# A minibinder against an Arc-like DNA binding domain-containing protein

The starting design is a three-helix minibinder of 67 residues, set against a mostly helical surface of an Arc-like DNA binding domain-containing protein from Gammaproteobacteria. Nothing here is measured: every structure and every effect on binding is a model's prediction.

Target: MDEAMKNKDSNSRTAPKVMVRLNSQCHEGLTDLAQQHGRSMNAECVMGLISWLDHQKRCAVIRKMLISQLDEADVAVLLAKLPVVTEEPGLASDKISTMLRYTPYIRDRMAEQAKSHEVSVHSMLLTALAWWVNVSRQVNALLEAIIDQGGALQAQLLDQPARSAA

Starting design: DLEDEIDKIWDEFAEIFEDKPLSLSEILSLLKKLSERLEPLAKKRNDDPDSPSYVYEFLKSILRRLQ

Predicted structure:
Amino acid sequence: MDEAMKNKDSNSRTAPKVMVRLNSQCHEGLTDLAQQHGRSMNAECVMGLISWLDHQKRCAVIRKMLISQLDEADVAVLLAKLPVVTEEPGLASDKISTMLRYTPYIRDRMAEQAKSHEVSVHSMLLTALAWWVNVSRQVNALLEAIIDQGGALQAQLLDQPARSAA
Amino acid sequence: DLEDEIDKIWDEFAEIFEDKPLSLSEILSLLKKLSERLEPLAKKRNDDPDSPSYVYEFLKSILRRLQ
């Protein structure tokens, strides 16, 4: 697709869009991830939906690779501390309406998945985005633990505390 | 196709990681090699300049934090 065709396809008036009602925990998680990744909230959501649809194996592989480099007991403690985002019915009315623009591919795949799971498209979108926040937080925590392990090992070898660590 | 090629690269590296415990320097070297292998493929997947590939951005983030 050339540049002109691509720009026309990404025009907000012609791109598929949907209003998603996110709970505050999910919205905050997506906002934080978008800032961390240097992209818009919409782009972060699109990445999450693509990952949910097509890349769940890759996310699982990354997670397992990181876990394999840490002590199993430390992993269990670390992951148990993480907040878990859920999109459960009956949660407080702290929902935040977010306009989400994506592609015909994502629209059609999410609709197909929603039909297969006998839930609404909106519910399927919420499930996917909550999953993305949760898996991304786990990966980030595991990565931080690996970095800290390297720093702590260095401090032990030098018989000094890590810089700025306490 | 492109996705299958990316998946094969991931599987190759996953086997290396699962084979034995690695030092931090070995992890950094492997992740750098993985990132170099995946970067051109991730860019092909990502026709929209405002929607970079999860794989590319994630690996860059890991490498920055481990270095």
């Amino acid at each position: 697709m050339d540049e002109a065709m691509k720009n026309k396809d990404s025009n907000s008036r012609t791109a598929p869009k949907v209003m998603v009602r996110l709970n505050s925990q999910c919205h905050e998680g997506l906002t934080d991830l978008a800032q961390q990744h240097g992209r818009s909230m919409n782009a972060e959501c699109v990445m999450g939906l693509i990952s949910w649809l097509d890349h769940q194996k890759r996310c699982a592989v990354i997670r397992k690779m990181l876990i394999s480099q840490l002590d199993e007991a430390d992993v269990a403690v670390l992951l148990a501390k993480l907040p878990v985002v859920t999109e459960e019915p009956g949660l407080a009315s702290d929902k935040i309406s977010t306009m989400l623009r994506y592609t015909p591919y994502i629209r059609d795949r999410m609709a197909e998945q929603a039909k297969s799971h006998e839930v609404s498209v909106h519910s399927m979108l919420l499930t996917a985005l909550a999953w993305w926040v949760n898996v991304s937080r786990q990966v980030n925590a595991l990565l931080e633990a690996i970095i800290d392990q390297g720093g702590a090992l260095q401090a032990q070898l030098l018989d000094q505390p890590a810089r700025s660590a306490a | 196709d492109l996705e299958d090629e990316i998946d094969k690269i991931w599987d190759e590296f996953a086997e290396i990681f699962e084979d034995k415990p690695l030092s931090l320097s070995e992890i950094l070297s492997l992740l750098k090699k993985l990132s170099e292998r995946l970067e051109p493929l991730a860019k092909k997947r990502n026709d929209d300049p405002d929607s970079p590939s999860y794989v590319y951005e994630f690996l860059k983030s890991i490498l920055r934090r481990l270095q």

On binder helix 1, E3, I6, D7 and W10 surround target R58, while F17 meets target M65. Binder L22 and I27 rest against target Q69. Helix 3 lays Y54, F58, I62 and L66 across a hydrophobic surface that includes target M47, I62, V139 and L143.

Each candidate carries mutations in the binder and is compared with the incumbent, the best design so far.

## The patch around target I62 and M65

The W10→F variant's affinity is estimated to be far higher than the starting design's. Tryptophan lies against target R58 and I62; phenylalanine keeps both and adds V61 as the pose shifts. The smaller ring may let the helices seat better. This candidate becomes the incumbent.

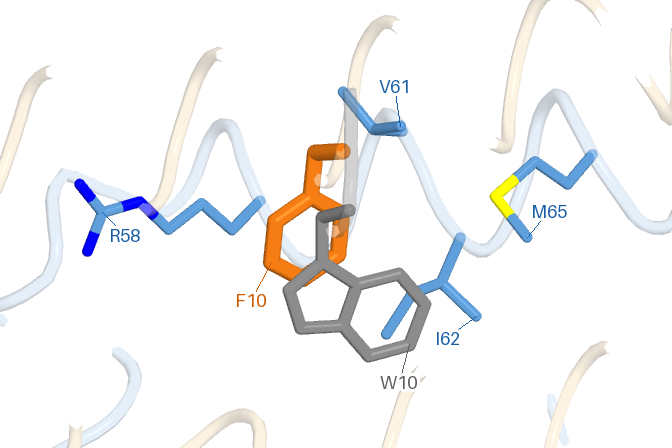
W10→F beside target R58, V61, I62 and M65, with the old side chain gray, the new one orange and target residues blue. Dashes in these pictures mark polar contacts in a single prediction; the discussion ignores those that don't recur across predictions.

L31→F is predicted to improve binding greatly. On helix 2, leucine only grazes target M65, whereas phenylalanine settles against target M65 and L66, plausibly filling a hydrophobic gap. Binder R45 and I62 also gain contacts. The mutation is carried forward.

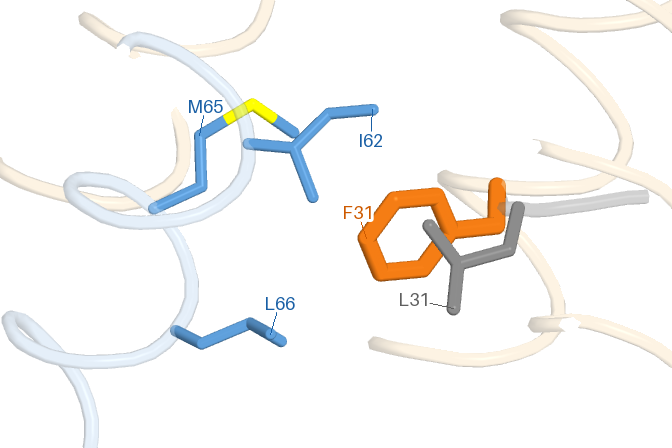
L31→F beside target I62, M65 and L66.

## Along helices 1 and 3

E57→D is predicted to have a neutral influence on binding. The shorter acid on helix 3 nearly loses contact with target M47, suggesting that this contact contributes little. The incumbent stays.

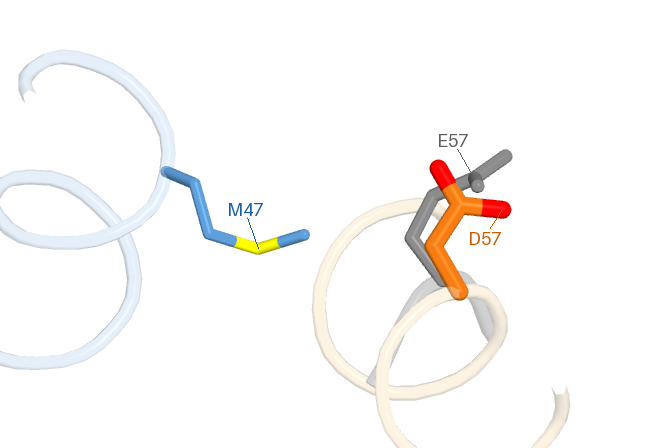
E57→D beside target M47.

Relative to the incumbent, I6→G gives a poorer predicted binder. Isoleucine lies against target R58, which glycine scarcely reaches, and helix 3 loses contacts with target C59 and N140. Lost packing and glycine's tendency to loosen helices could both matter. I6 is retained.

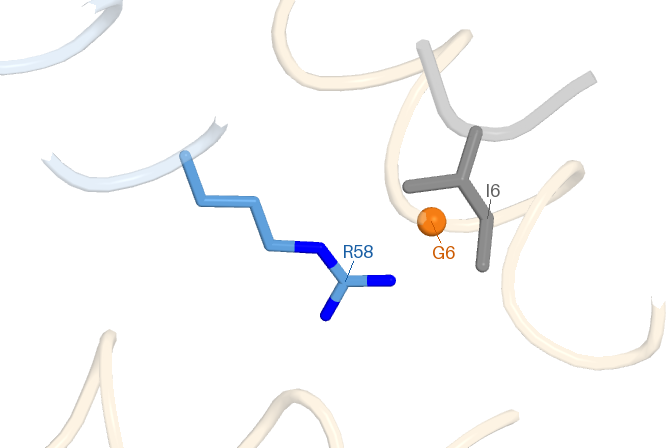
I6→G beside target R58.

The F58→E variant's estimated affinity is close to the incumbent's. The ring's contacts with target C59, I62, W132 and V139 give way to a salt bridge with target R39, while binder R45 disengages from target D54 and R58. The new charge pair may offset the lost packing. F58 stays.

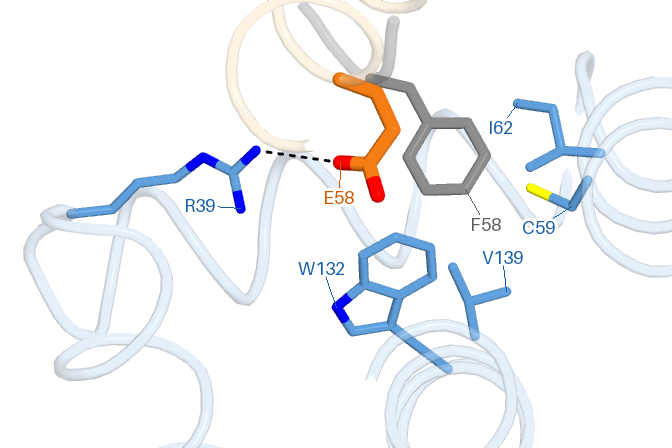
F58→E among target R39, C59, I62, W132 and V139.

F17→E is expected to impair binding severely. Phenylalanine lies against target M65 and Q69, with backbone hydrogen bonds to target S68 and Q69. The variant cannot be placed reliably, so its contacts are unknown, but a charge presumably suits this methionine surface poorly. The mutation is dropped.

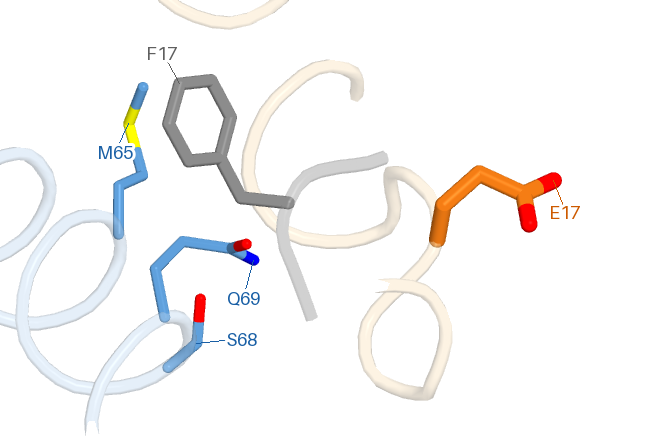
F17→E, laid onto the earlier design's pose, beside target M65, S68 and Q69.

Together, E39→I, I62→T and R65→V are predicted to strongly disfavor binding. Position 39 has no lasting target contact either way. Threonine 62 keeps target L143 but loses target I62, and valine 65 trades a hydrogen bond with target N140 for contact with L143. A polar group on the hydrophobic face is a plausible cause, though this candidate cannot separate the mutations. None is kept.

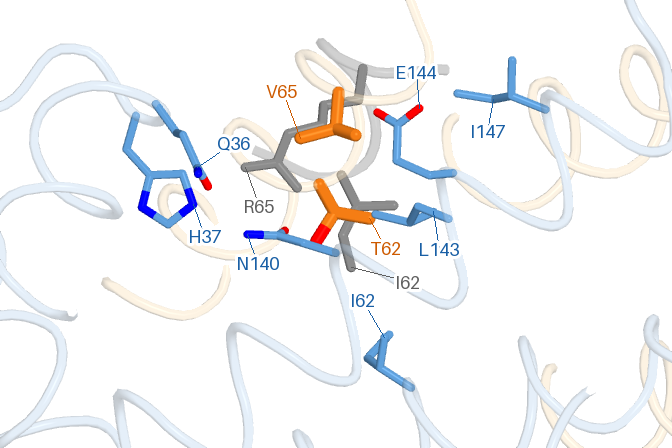
R65→V and I62→T near target I62, N140, L143 and E144.

## The loop by target Q69 and the helical faces

L22→Y yields a binder modelled as equivalent to the incumbent. Tyrosine keeps the backbone hydrogen bond to target Q69 but gives up leucine's packing there, and binder A14 loses target M65. The backbone may matter more than the side chain at this loop position. L22 stays.

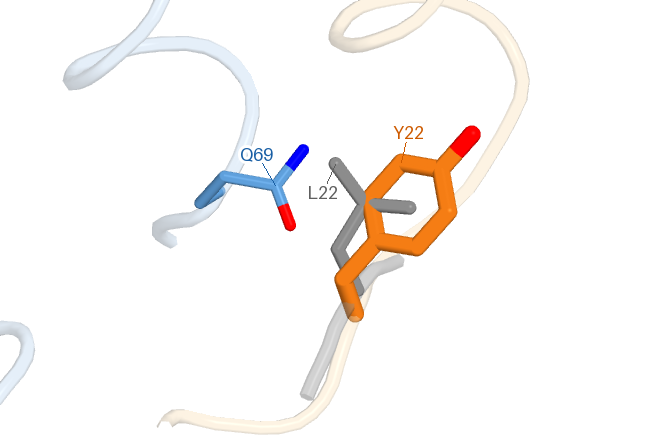
L22→Y beside target Q69.

With A14→L, Y54→A and V55→I, estimated affinity is higher than the incumbent's. Leucine 14 extends alanine's contact with target M65 to V61 and K64. Alanine 54 keeps target M47 and I50 but loses V46, while isoleucine 55 adds target R58 to H55. Binder I62 also gains target V139. Broader nonpolar packing may explain the gain, but no single mutation can be credited. All three are carried forward.

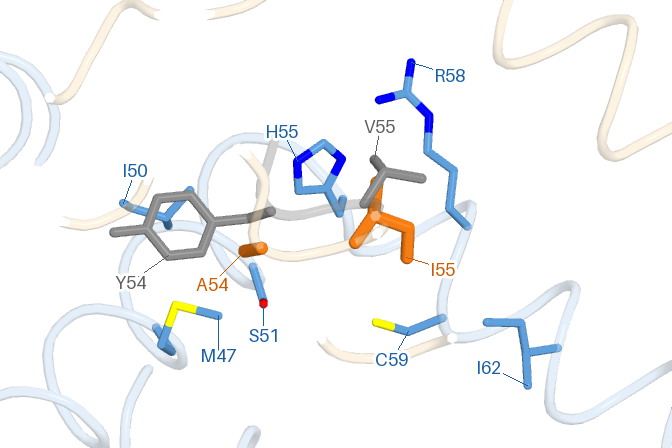
Y54→A and V55→I near target M47, I50, H55 and R58.

## The polar rim

P21→R is expected to make no difference to binding. Proline only brushes target Q69; arginine lies against it and forms a salt bridge with target D71. Exposed charge pairs often gain little because water competes for both partners, which may apply here. P21 stays.

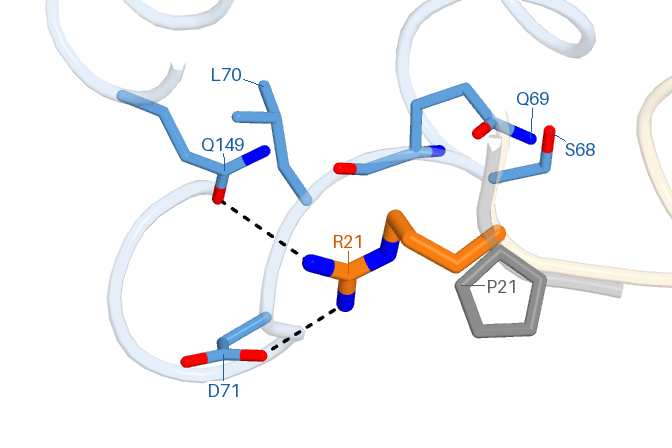
P21→R near target S68, Q69 and D71.

S61→D has a neutral computed influence on binding. Serine hardly reaches target H37, whereas aspartate meets it and pairs with target R39. Binder A54 and L59 lose contacts with target M47 and I62, respectively, perhaps cancelling any benefit. The incumbent is unchanged.

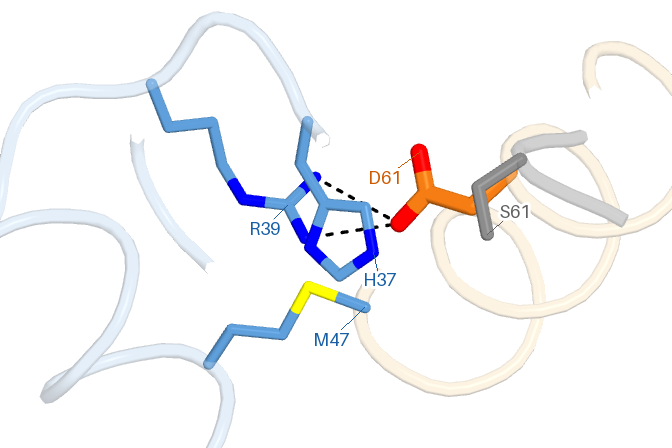
S61→D beside target H37, R39 and M47.

Relative to the incumbent, E18→Q gives an equivalent predicted binder. Both side chains merely skim target S68, so the charge appears unimportant here. E18 stays.

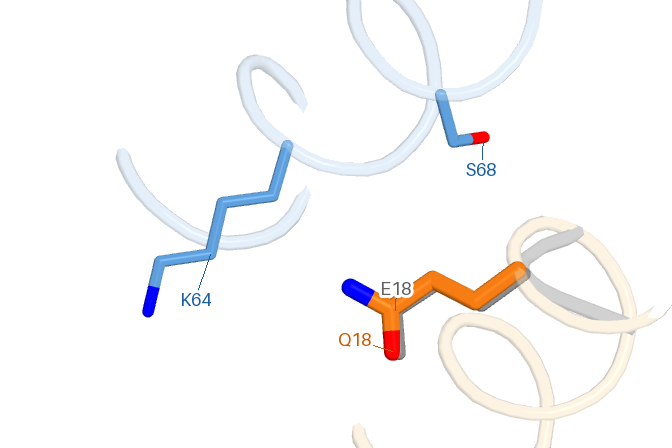
E18→Q near target K64 and S68.

With E3→N, R45→L and R65→A, estimated affinity is close to the incumbent's. Asparagine 3 replaces a salt bridge to target R58 with a hydrogen bond and keeps the backbone bond. Leucine 45 loses a salt bridge to target D54, but also removes a positive charge near target R58. Alanine 65 gives up polar bonds to target Q36 and E144 and most of arginine's packing. These interactions may be dispensable, or their effects may cancel. None of the mutations is kept.

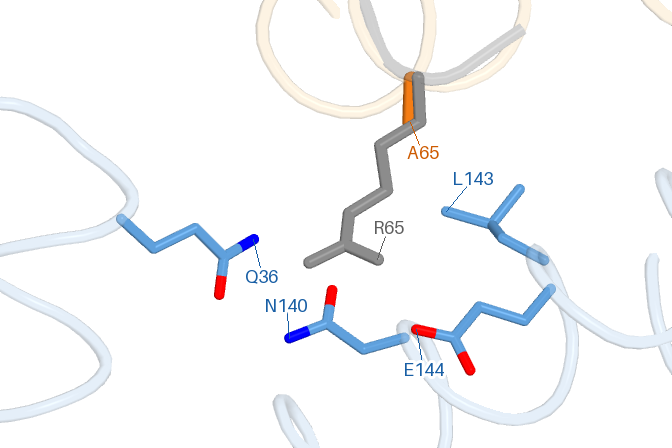
R65→A near target Q36, N140, L143 and E144.

## The hydrophobic face and its borders

F10→W, F13→H and L34→I together are predicted to impair binding. Tryptophan touches target R58, V61 and I62 just as phenylalanine does, while positions 13 and 34 lose their faint contact with target M65. The pose shifts: helix 2 gains contacts, but helix 1 loses backbone hydrogen bonds to target R58 and S68 and packing against K64. This fits the idea that the larger ring alters seating, although the other mutations may contribute. The incumbent stays.

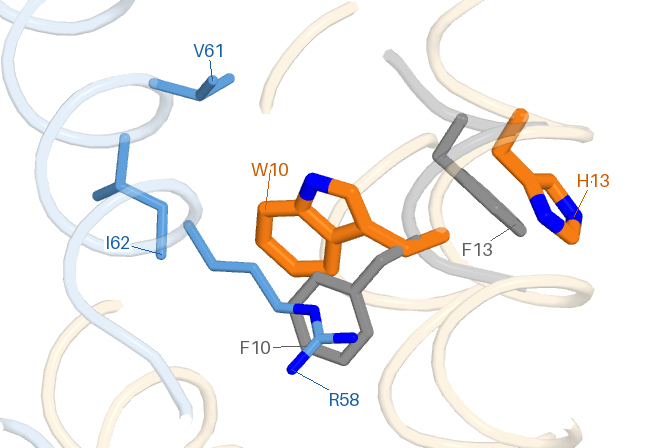
F10→W and F13→H near target R58, V61 and I62, with the old binder laid onto the new pose.

R65→V alone is predicted to be neutral for binding. Valine retains target L143 and loses Q36, N140 and E144, apparently at little cost. This points to I62→T or E39→I in the earlier triple mutant, though the incumbent has since changed. R65 stays.

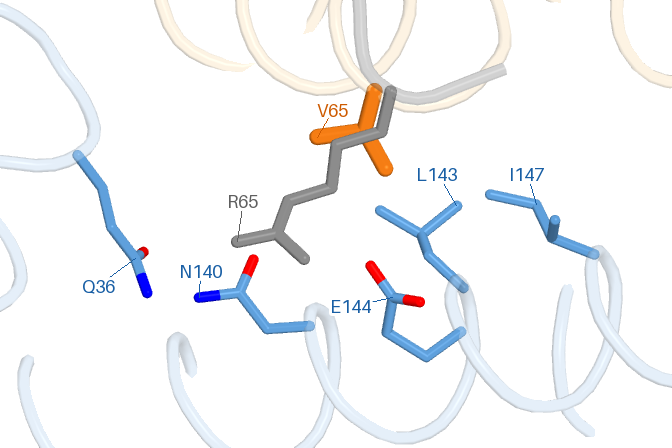
R65→V near target Q36, N140, L143, E144 and I147.

Relative to the incumbent, I62→S makes a poorer predicted binder. Isoleucine nestles among target I62, V139 and L143; serine only grazes the latter two, and binder F58 loses target C59. As with threonine, a smaller polar residue seems ill suited to this nonpolar patch. Isoleucine is retained.

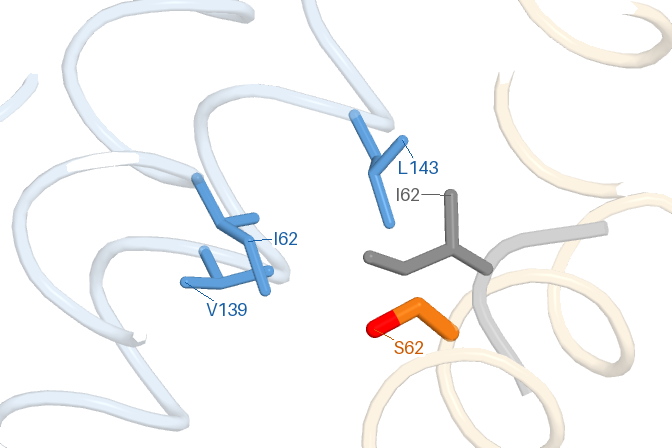
Binder I62→S beside target I62, V139 and L143.

The S53→Q variant's affinity is estimated to be near the incumbent's. Neither loop residue holds a contact with the target. Binder R45 again loses both its salt bridge to target D54 and its proximity to target R58, changes that may balance. S53 stays.

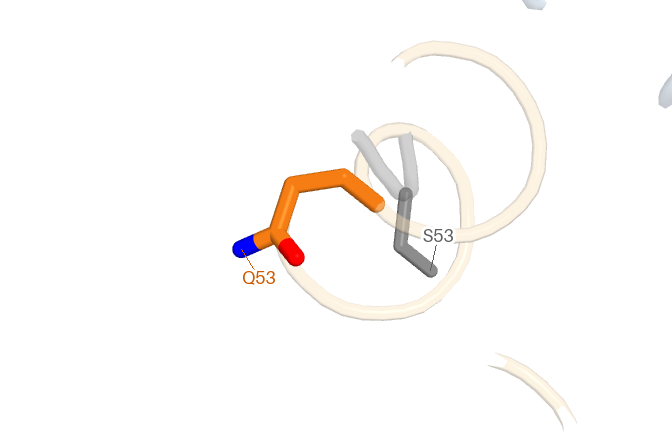
S53→Q, with no target residue close enough to draw.

L24→F is expected to leave binding about the same. Leucine lightly touches target I146 and I147; phenylalanine rests against I146 and gains a backbone hydrogen bond to target Q69. The contacts do not explain why no benefit follows. L24 stays.

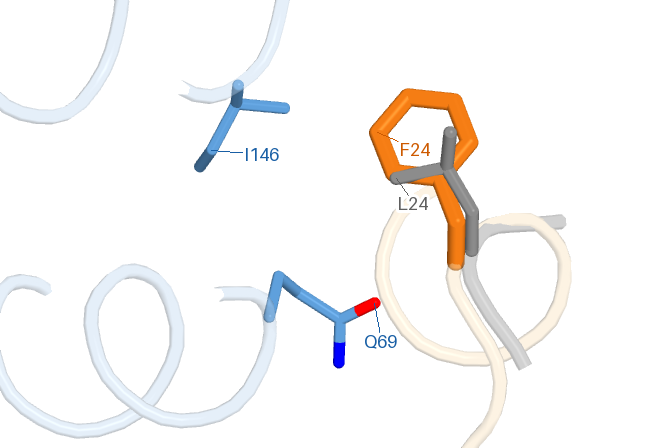
L24→F beside target Q69 and I146, with the old binder laid onto the new pose.

## The interface as a whole

The best design carries W10→F, A14→L, L31→F, Y54→A and V55→I. Its interface is confidently modelled, and it is predicted to bind far better than the start.

Final design: DLEDEIDKIFDEFLEIFEDKPLSLSEILSLFKKLSERLEPLAKKRNDDPDSPSAIYEFLKSILRRLQ

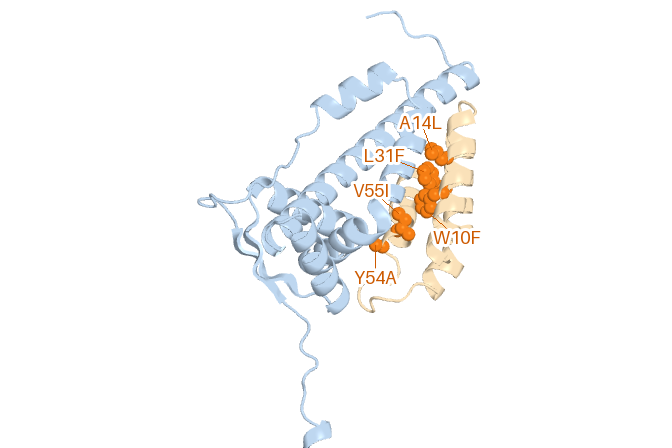
The final complex, with the target pale blue, the binder pale orange and side chains that differ from the start as orange spheres.

The predictions favor well-fitted hydrophobic cover of target V61, I62, M65 and L66, with phenylalanine at binder positions 10, 17 and 31. They also favor isoleucine at binder position 6, against target R58, and at 62, against target I62, V139 and L143. Binder L14, A54 and I55 are supported only as a set.

They disfavor glycine at binder position 6, an acid at 17, small polar residues at 62 and tryptophan at 10. Position 58 accepts either a packed ring or a glutamate paired with target R39, and position 65 tolerates small nonpolar residues. Extra salt bridges at the rim bring no predicted gain, so nonpolar fit deserves attention first.